The target is a SAM-dependent methyltransferase from Vulcanisaeta.

Target sequence: MIRVGKELSNEVPKLYVIGLGPGDPGLITVMGAEVLRKVKLVFIPYSTSSNRSLAYTIVSKYIGPDTQVVFLGFPMVKEPSKEVLMGGNARAICDGLRRYGSAAFVVLGDSSLYSTFYRIKPFIDCDYEP

Starting nanobody, numbered sequentially along the chain: QVQLVESGGGSVQAGGSLRLSCAASGSSIDRYGMGWYRQAPGKQRELVAAINPGGSTHYADFVKGRFTISRDNAKNTVYLQMNSLKPEDTAVYYCKAMDETGRGGEIVQQYWGQGTQVTVSS

Predicted structure:
Amino acid sequence: MIRVGKELSNEVPKLYVIGLGPGDPGLITVMGAEVLRKVKLVFIPYSTSSNRSLAYTIVSKYIGPDTQVVFLGFPMVKEPSKEVLMGGNARAICDGLRRYGSAAFVVLGDSSLYSTFYRIKPFIDCDYEP
Amino acid sequence: QVQLVESGGGSVQAGGSLRLSCAASGSSIDRYGMGWYRQAPGKQRELVAAINPGGSTHYADFVKGRFTISRDNAKNTVYLQMNSLKPEDTAVYYCKAMDETGRGGEIVQQYWGQGTQVTVSS
């Protein structure tokens, strides 16, 4: 659903997909750190409270005090309702991009980067630049 | 809505100790992740210690066992015991609360205190 007043920009929102590395705050790329410093919204997918806390710990080193955070539940495989959850997560991404113009989507571990974002990508039906 | 007030800062000689307190009001901190951050002049704010709702703790590497974060949910308060203080620990220390149990898809509510000054002289 498109909210009135949120569609005034002609610019396509940008969604940055950033790897957080293997969990060490010092291993994030220079470009990833620069993006985190400038975005006003960060999406953190999680499957457990532990990896949510770790991802936030890394992100919190770089984001400003006014930057907003949205956690997105990404349950383990074989969840009966994961399609509904991915729809809700996709709406949150689109609403955030409309409101803030750009955002980061962060992923722990370089080897899982595409599996995490690939799970939600088919559900995202708003315009954005990767 | 959570309001956070830090206390316990001050001046201390190197090697000394301080105990910072972060008193929360407006809501119980039971479900909140809590943390201490610090910012020295001209430097970026950095994580010092964090404690999740379940009591698991995380510390920055520079802490090296000198500080201990704890929570007392009955008193709605978080503490940072700071031992073996060094001049490089001089900074404003901030308490942060974050709702880690909120539903996914919504903006996470994050709350910051106004900070308390810690000054360590040699």

All structures and binding changes described here are computer predictions, not laboratory measurements.

Do N52R, E100D, G104D and Q110L weaken or strengthen the binder's predicted grip on the target? Neither: it is essentially unchanged, and the starting design remains the current lead. In the binder's CDR3 loop, D100 forms a salt bridge with target R52, and D104 hydrogen bonds to target Y46 and the G73 backbone. However, L110 cannot make glutamine's hydrogen bonds to target Y56 and the T67 backbone, so gains and losses may cancel.

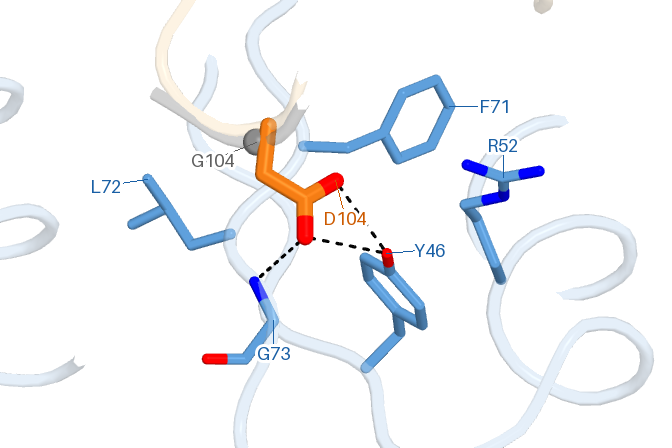
G104D beside target Y46, F71 and G73, with the old side chain gray, the new one orange and target residues blue. Each close-up shows one of several predicted models, with close polar atoms joined by dashes; the text follows the consensus of the predictions, so the two can differ.

Would the binder be expected to bind better or worse after T101R, G104Q, V108W and Q110Y? Far worse. The candidate has no reliable placement on the target. In the current lead, binder V108 pairs its backbone with target V69 and rests against V69 and F71. Tryptophan may be too bulky there, although all four CDR3 substitutions add size and any could contribute.

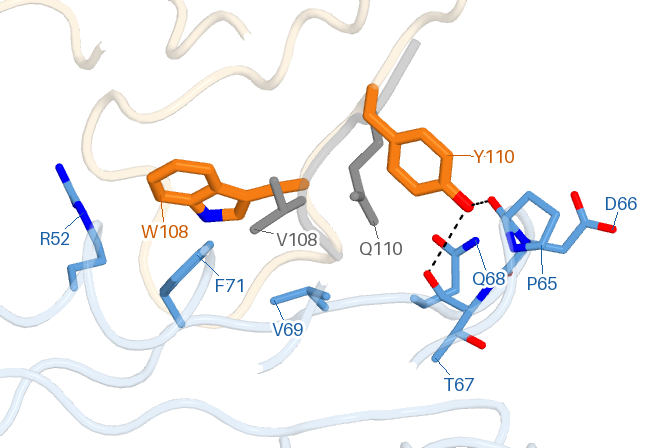
V108W and Q110Y with target T67, V69 and F71.

What is the expected effect of S56Y and G104S on binding? They should enhance it greatly, and this candidate becomes the current lead. In CDR2, binder S56 had no steady contact, whereas tyrosine lies against target helix residues L54 and T57. Binder G104 only grazed target F71, but serine packs against target L72 and hydrogen bonds to N89 and the G73 backbone. A broad ring on the helix and a small hydroxyl beside the strand both plausibly help.

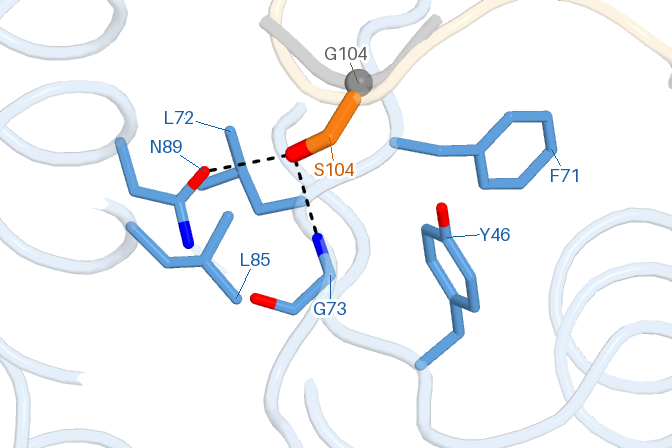
G104S with target L72, G73 and N89.

Is the S104L, G105I candidate predicted to be a stronger binder than the current lead? No, much weaker, with no dependable bound structure. Leucine removes the hydroxyl from binder position 104, where serine bonded to target G73 and N89. Binder G105 pairs its backbone with target F71, and a branched isoleucine may crowd that close approach.

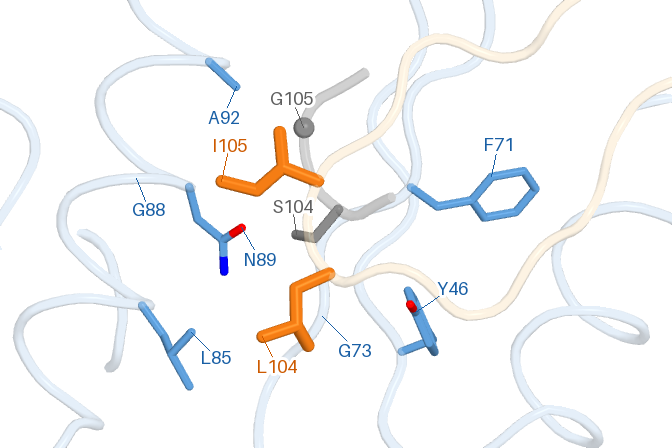
S104L and G105I with target F71, G73 and N89.

In which direction does predicted binding move with N52S, M98L, G102P and S104G? Downward. Binder S52 loses asparagine's hydrogen bond to target S53, and G104 gives up the bonds to target G73 and N89. Proline, which has no backbone NH, ends the bond from binder position 102 to target R52. Binder L98 still touches target Y56 and F71, though not V69, so the lost hydrogen bonds seem the likelier cause.

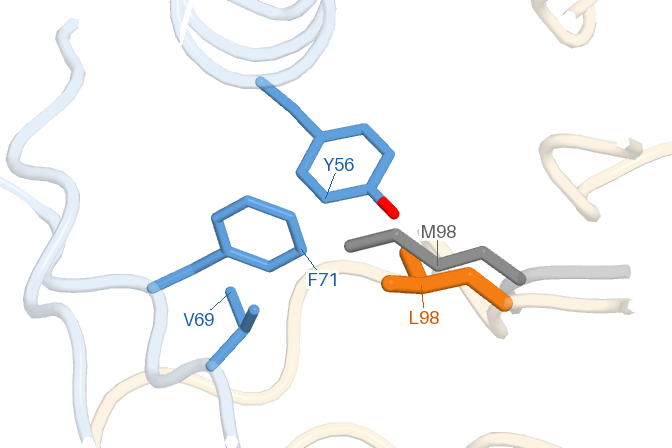
M98L with target Y56, V69 and F71.

Do E100V and T101N loosen or tighten the modelled grip? They loosen it sharply, leaving the binder's position uncertain. Binder E100 hydrogen bonded to target S53, which a valine side chain cannot do, while T101 only brushed target R52. Losing a polar group at 100 may matter, but so may a change in loop shape from either substitution.

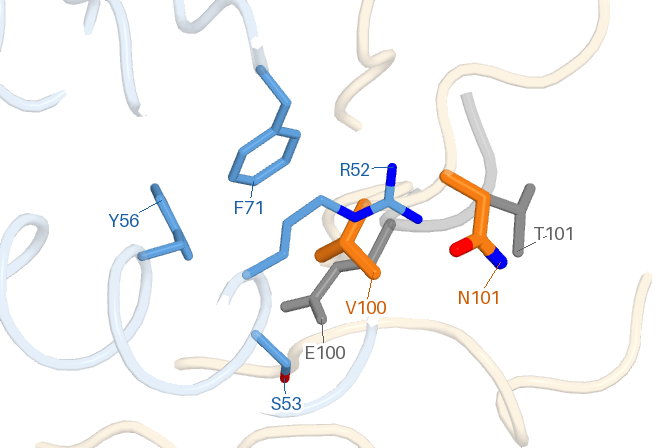
E100V and T101N, laid onto the earlier design's pose, with target R52, S53 and Y56.

Should the binder do better or worse after P53K, Y56F, S104E and G105L? Far worse, by prediction. Binder F56 loses tyrosine's contacts with target L54 and T57, and K53 finds no steady partner. Binder E104 bonds to target Y46 in place of G73 and N89. Binder L105 keeps the backbone pairing with target F71 and adds packing on G88, N89 and A92, but this apparently cannot offset the losses.

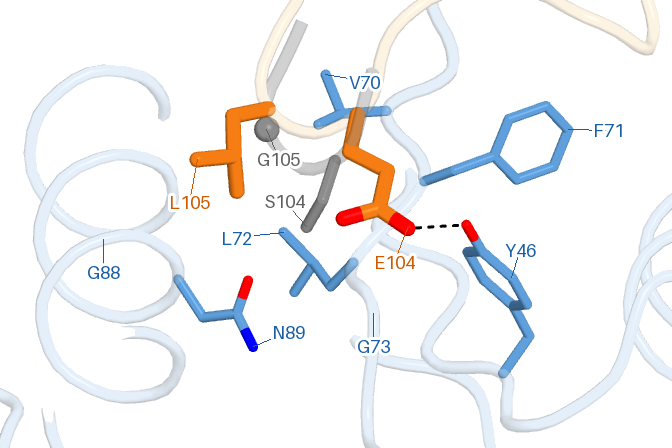
G105L and S104E with target Y46, F71, G88 and N89.

What should S104K and Q110E do to binding? They are expected to diminish it severely, and no convincing complex emerges. Lysine is much longer than the binder serine that fitted beside target L72, G73 and N89. Binder Q110 bonded to the backbone of target T67, and glutamate lacks its amide hydrogen bond donor. Either change could be responsible.

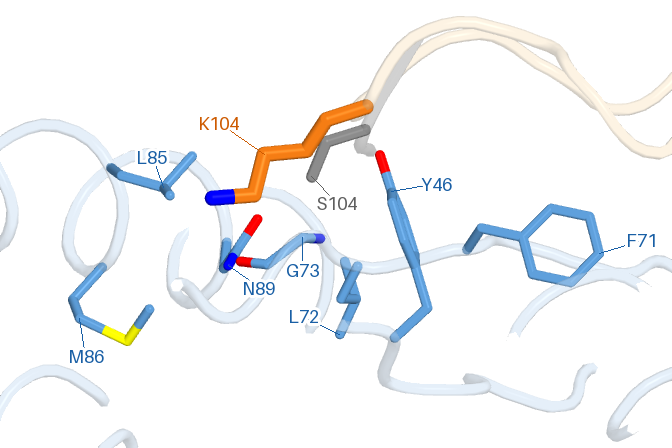
S104K, laid onto the earlier design's pose, with target L72, G73 and N89.

Does the K96Y, M98L candidate bind more strongly than the current lead in the model? No, far more weakly, and it finds no settled position. Binder K96, at the base of CDR3, hydrogen bonded to target Y56, while M98 lay against that same ring. Leucine preserves methionine's hydrophobic character, so replacing the flexible, charged lysine with a rigid ring is the more suspect change.

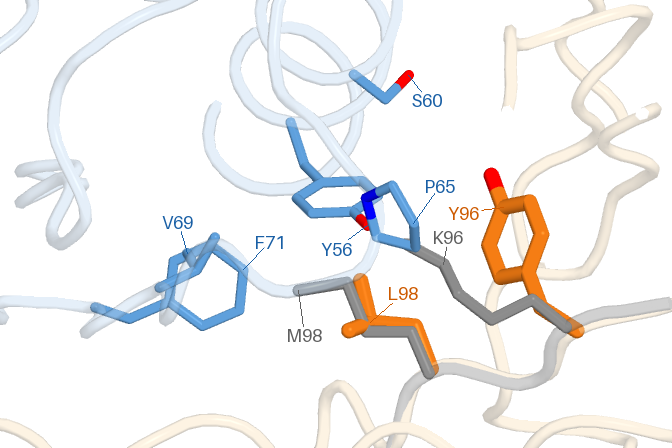
M98L and K96Y with target Y56, V69 and F71.

Which way does computed binding shift with N52S, P53S, Y56R and E106V? Downward. Binder S52 touches target S53 without asparagine's hydrogen bond, and binder R56 keeps contact with target L54 but loses T57. Binder positions 53 and 106 remain marginal. A looser fit between CDR2 and the target helix may explain the decline.

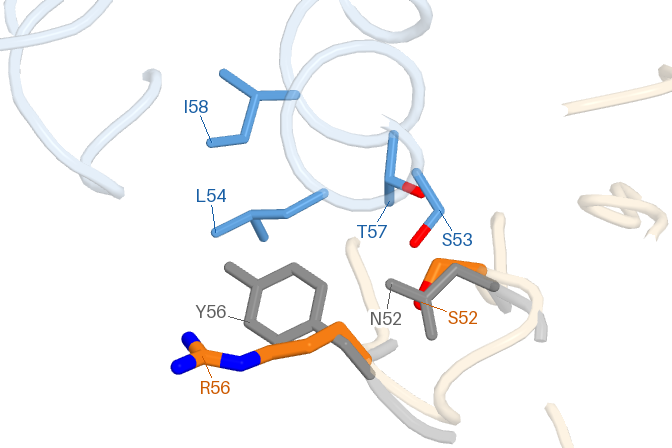
N52S and Y56R with target S53, L54 and T57.

Are G54E, H58T, E100T and E106Q predicted to weaken or strengthen the grip? They strengthen it, and this candidate becomes the current lead. Binder T100 keeps the backbone bond to target R52 and, although it loses the bond to target S53, packs against R52, S53, Y56 and F71. Compact threonine seems to suit this partly aromatic niche. Binder T58 moves from target P25 and K61 to T57, binder Y56 gains target I58, and binder E54 and Q106 make only glancing contact. No single substitution can be credited.

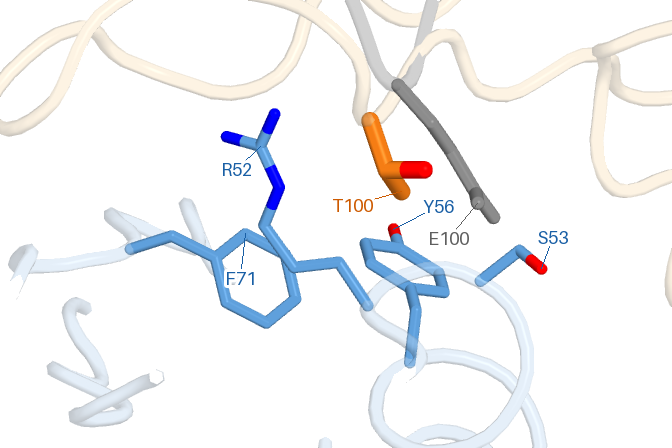
E100T with target R52, S53, Y56 and F71.

Would modelled binding be better or worse after D99L and V108A? Neither, it should be similar, so the current lead stays. Binder A108 loses valine's contact with target Y56 but retains the backbone pairing with V69 and the packing on V69 and F71. Binder L99 merely grazes target F71, where aspartate had no steady contact. The backbone at 108 may matter more than the full valine side chain.

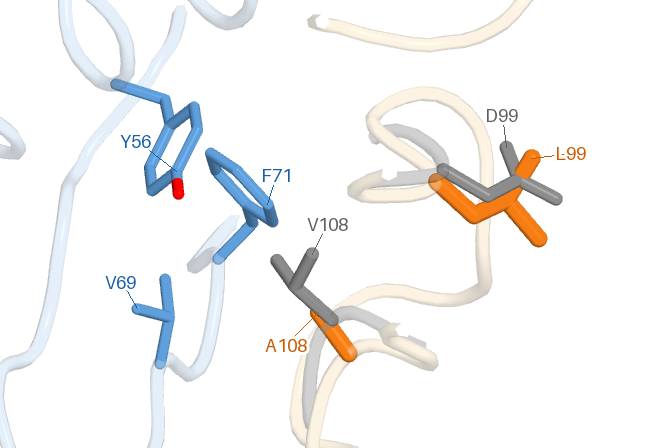
V108A and D99L with target Y56, V69 and F71.

What effect on binding is expected from K96L, T101D, V108F and Q110I? A steep loss, with no trustworthy binding arrangement. Binder side chains 96 and 110 can no longer hydrogen bond to target Y56 and T67, respectively. Phenylalanine at binder position 108 may also crowd target V69 and F71, as suspected for tryptophan. The share due to each, or to T101D, is unknown.

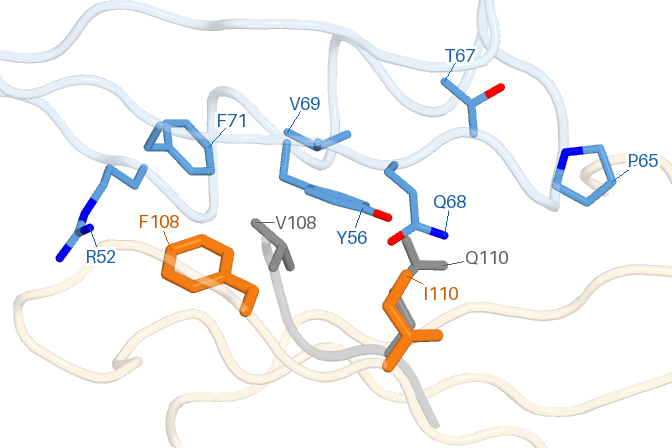
V108F and Q110I, laid onto the earlier design's pose, with target Y56, T67, V69 and F71.

Is the M98L, T101S candidate a stronger predicted binder than the current lead? No, about equivalent, and it is not carried forward. Binder L98 keeps methionine's contact with target Y56 and adds V69 and F71, while binder T100 loses some packing. Binder S101, like threonine, only skims target R52. This tolerance of leucine points to K96Y as the main problem in the earlier pair.

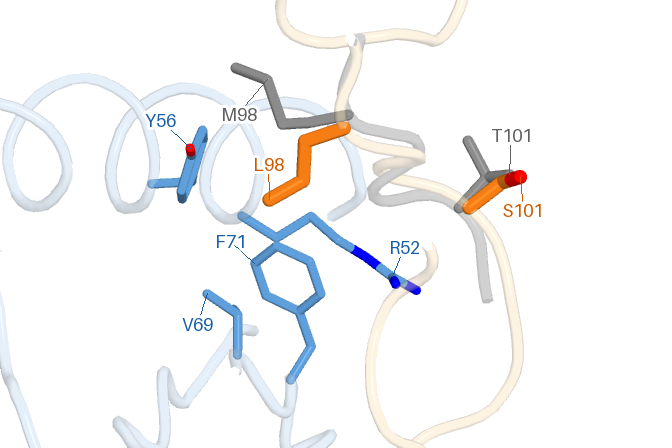
M98L and T101S with target R52, Y56, V69 and F71.

In which direction do I51Y, K96E, S104V and Q106H move predicted binding? Steeply downward, and the model cannot place the binder with confidence. Glutamate reverses the charge of binder K96, the partner of target Y56, and valine removes the hydroxyl of binder S104 beside target G73 and N89. These seem likelier causes than the substitutions at binder positions 51 and 106, which had little contact.

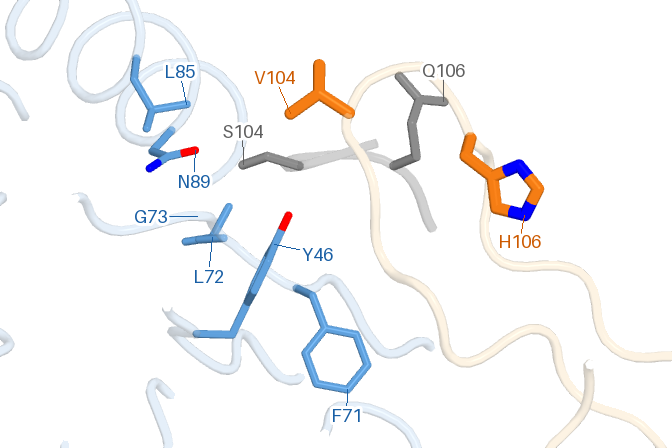
S104V and Q106H, laid onto the earlier design's pose, with target F71, G73 and N89.

Do A50L, Y56R, G102L and I107Y weaken or strengthen the computed grip? Neither, so the current lead is kept. Binder Y107 retains target Q68 and V70 and reaches target L41 and Y100. Binder L50 packs on target T57, and L102 preserves the backbone bond to target R52. Binder R56, however, gives up most of tyrosine's contact with the helix, which may cancel the gains.

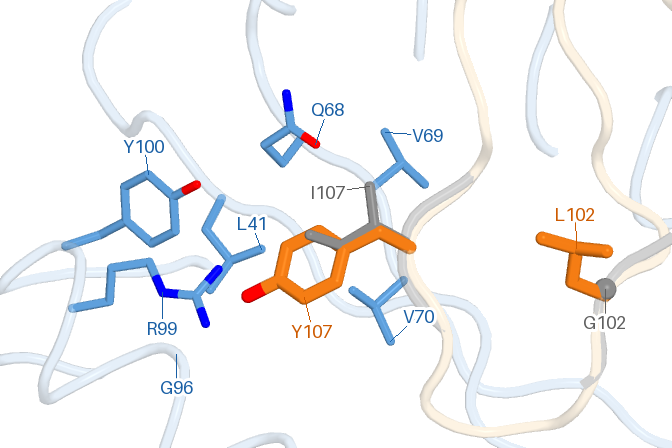
I107Y and G102L with target L41, Q68, V70 and Y100.

Is the binder expected to bind better or worse after K96F and S104L? Far worse, without a credible bound position. Both substitutions put hydrophobic groups where the binder had hydrogen bonding side chains, K96 facing target Y56 and S104 facing target G73 and N89. Their effects cannot be separated.

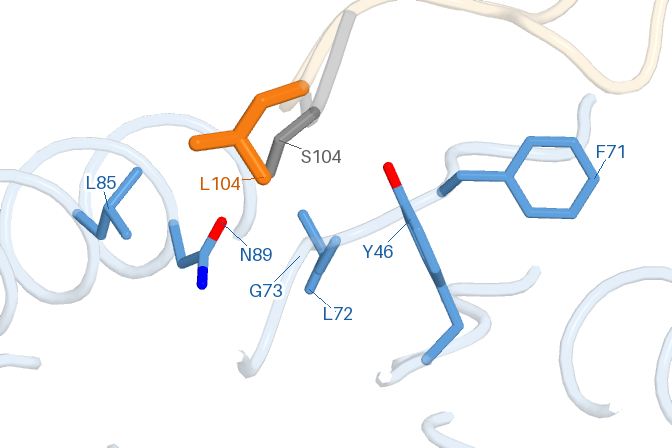
S104L with target L72, G73 and N89.

The best design overall carries S56Y and G104S, followed by G54E, H58T, E100T and E106Q. It is predicted to bind far better than the starting design, with a confidently modelled interface.

Final sequence: QVQLVESGGGSVQAGGSLRLSCAASGSSIDRYGMGWYRQAPGKQRELVAAINPEGYTTYADFVKGRFTISRDNAKNTVYLQMNSLKPEDTAVYYCKAMDTTGRSGQIVQQYWGQGTQVTVSS

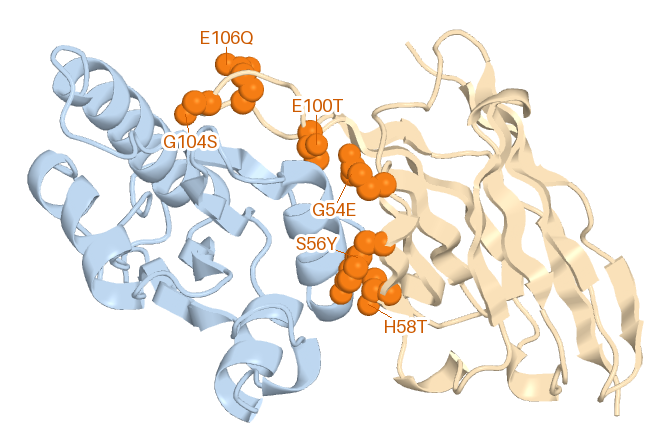
The whole final complex, with the target pale blue, the binder pale orange and side chains that differ from the start as orange spheres.

The predictions favor a CDR3 that runs along the target strand, with binder G105 and V108 pairing their backbones with target F71 and V69. They favor glycine at 105, valine or alanine at 108, and a small polar serine at 104 to reach target G73 and N89. Around target Y56, they favor lysine at binder position 96, methionine or leucine at 98 and threonine at 100. Binder Q110 anchors the target T67 backbone, while CDR2 covers the target helix from S53 to I58, preferably with asparagine at 52 and tyrosine at 56.

The changes to avoid are replacing binder K96, putting long or hydrophobic side chains at 104, enlarging 105 and placing aromatic rings at 108. Each appears only in candidates with much weaker predicted binding, though always alongside other substitutions.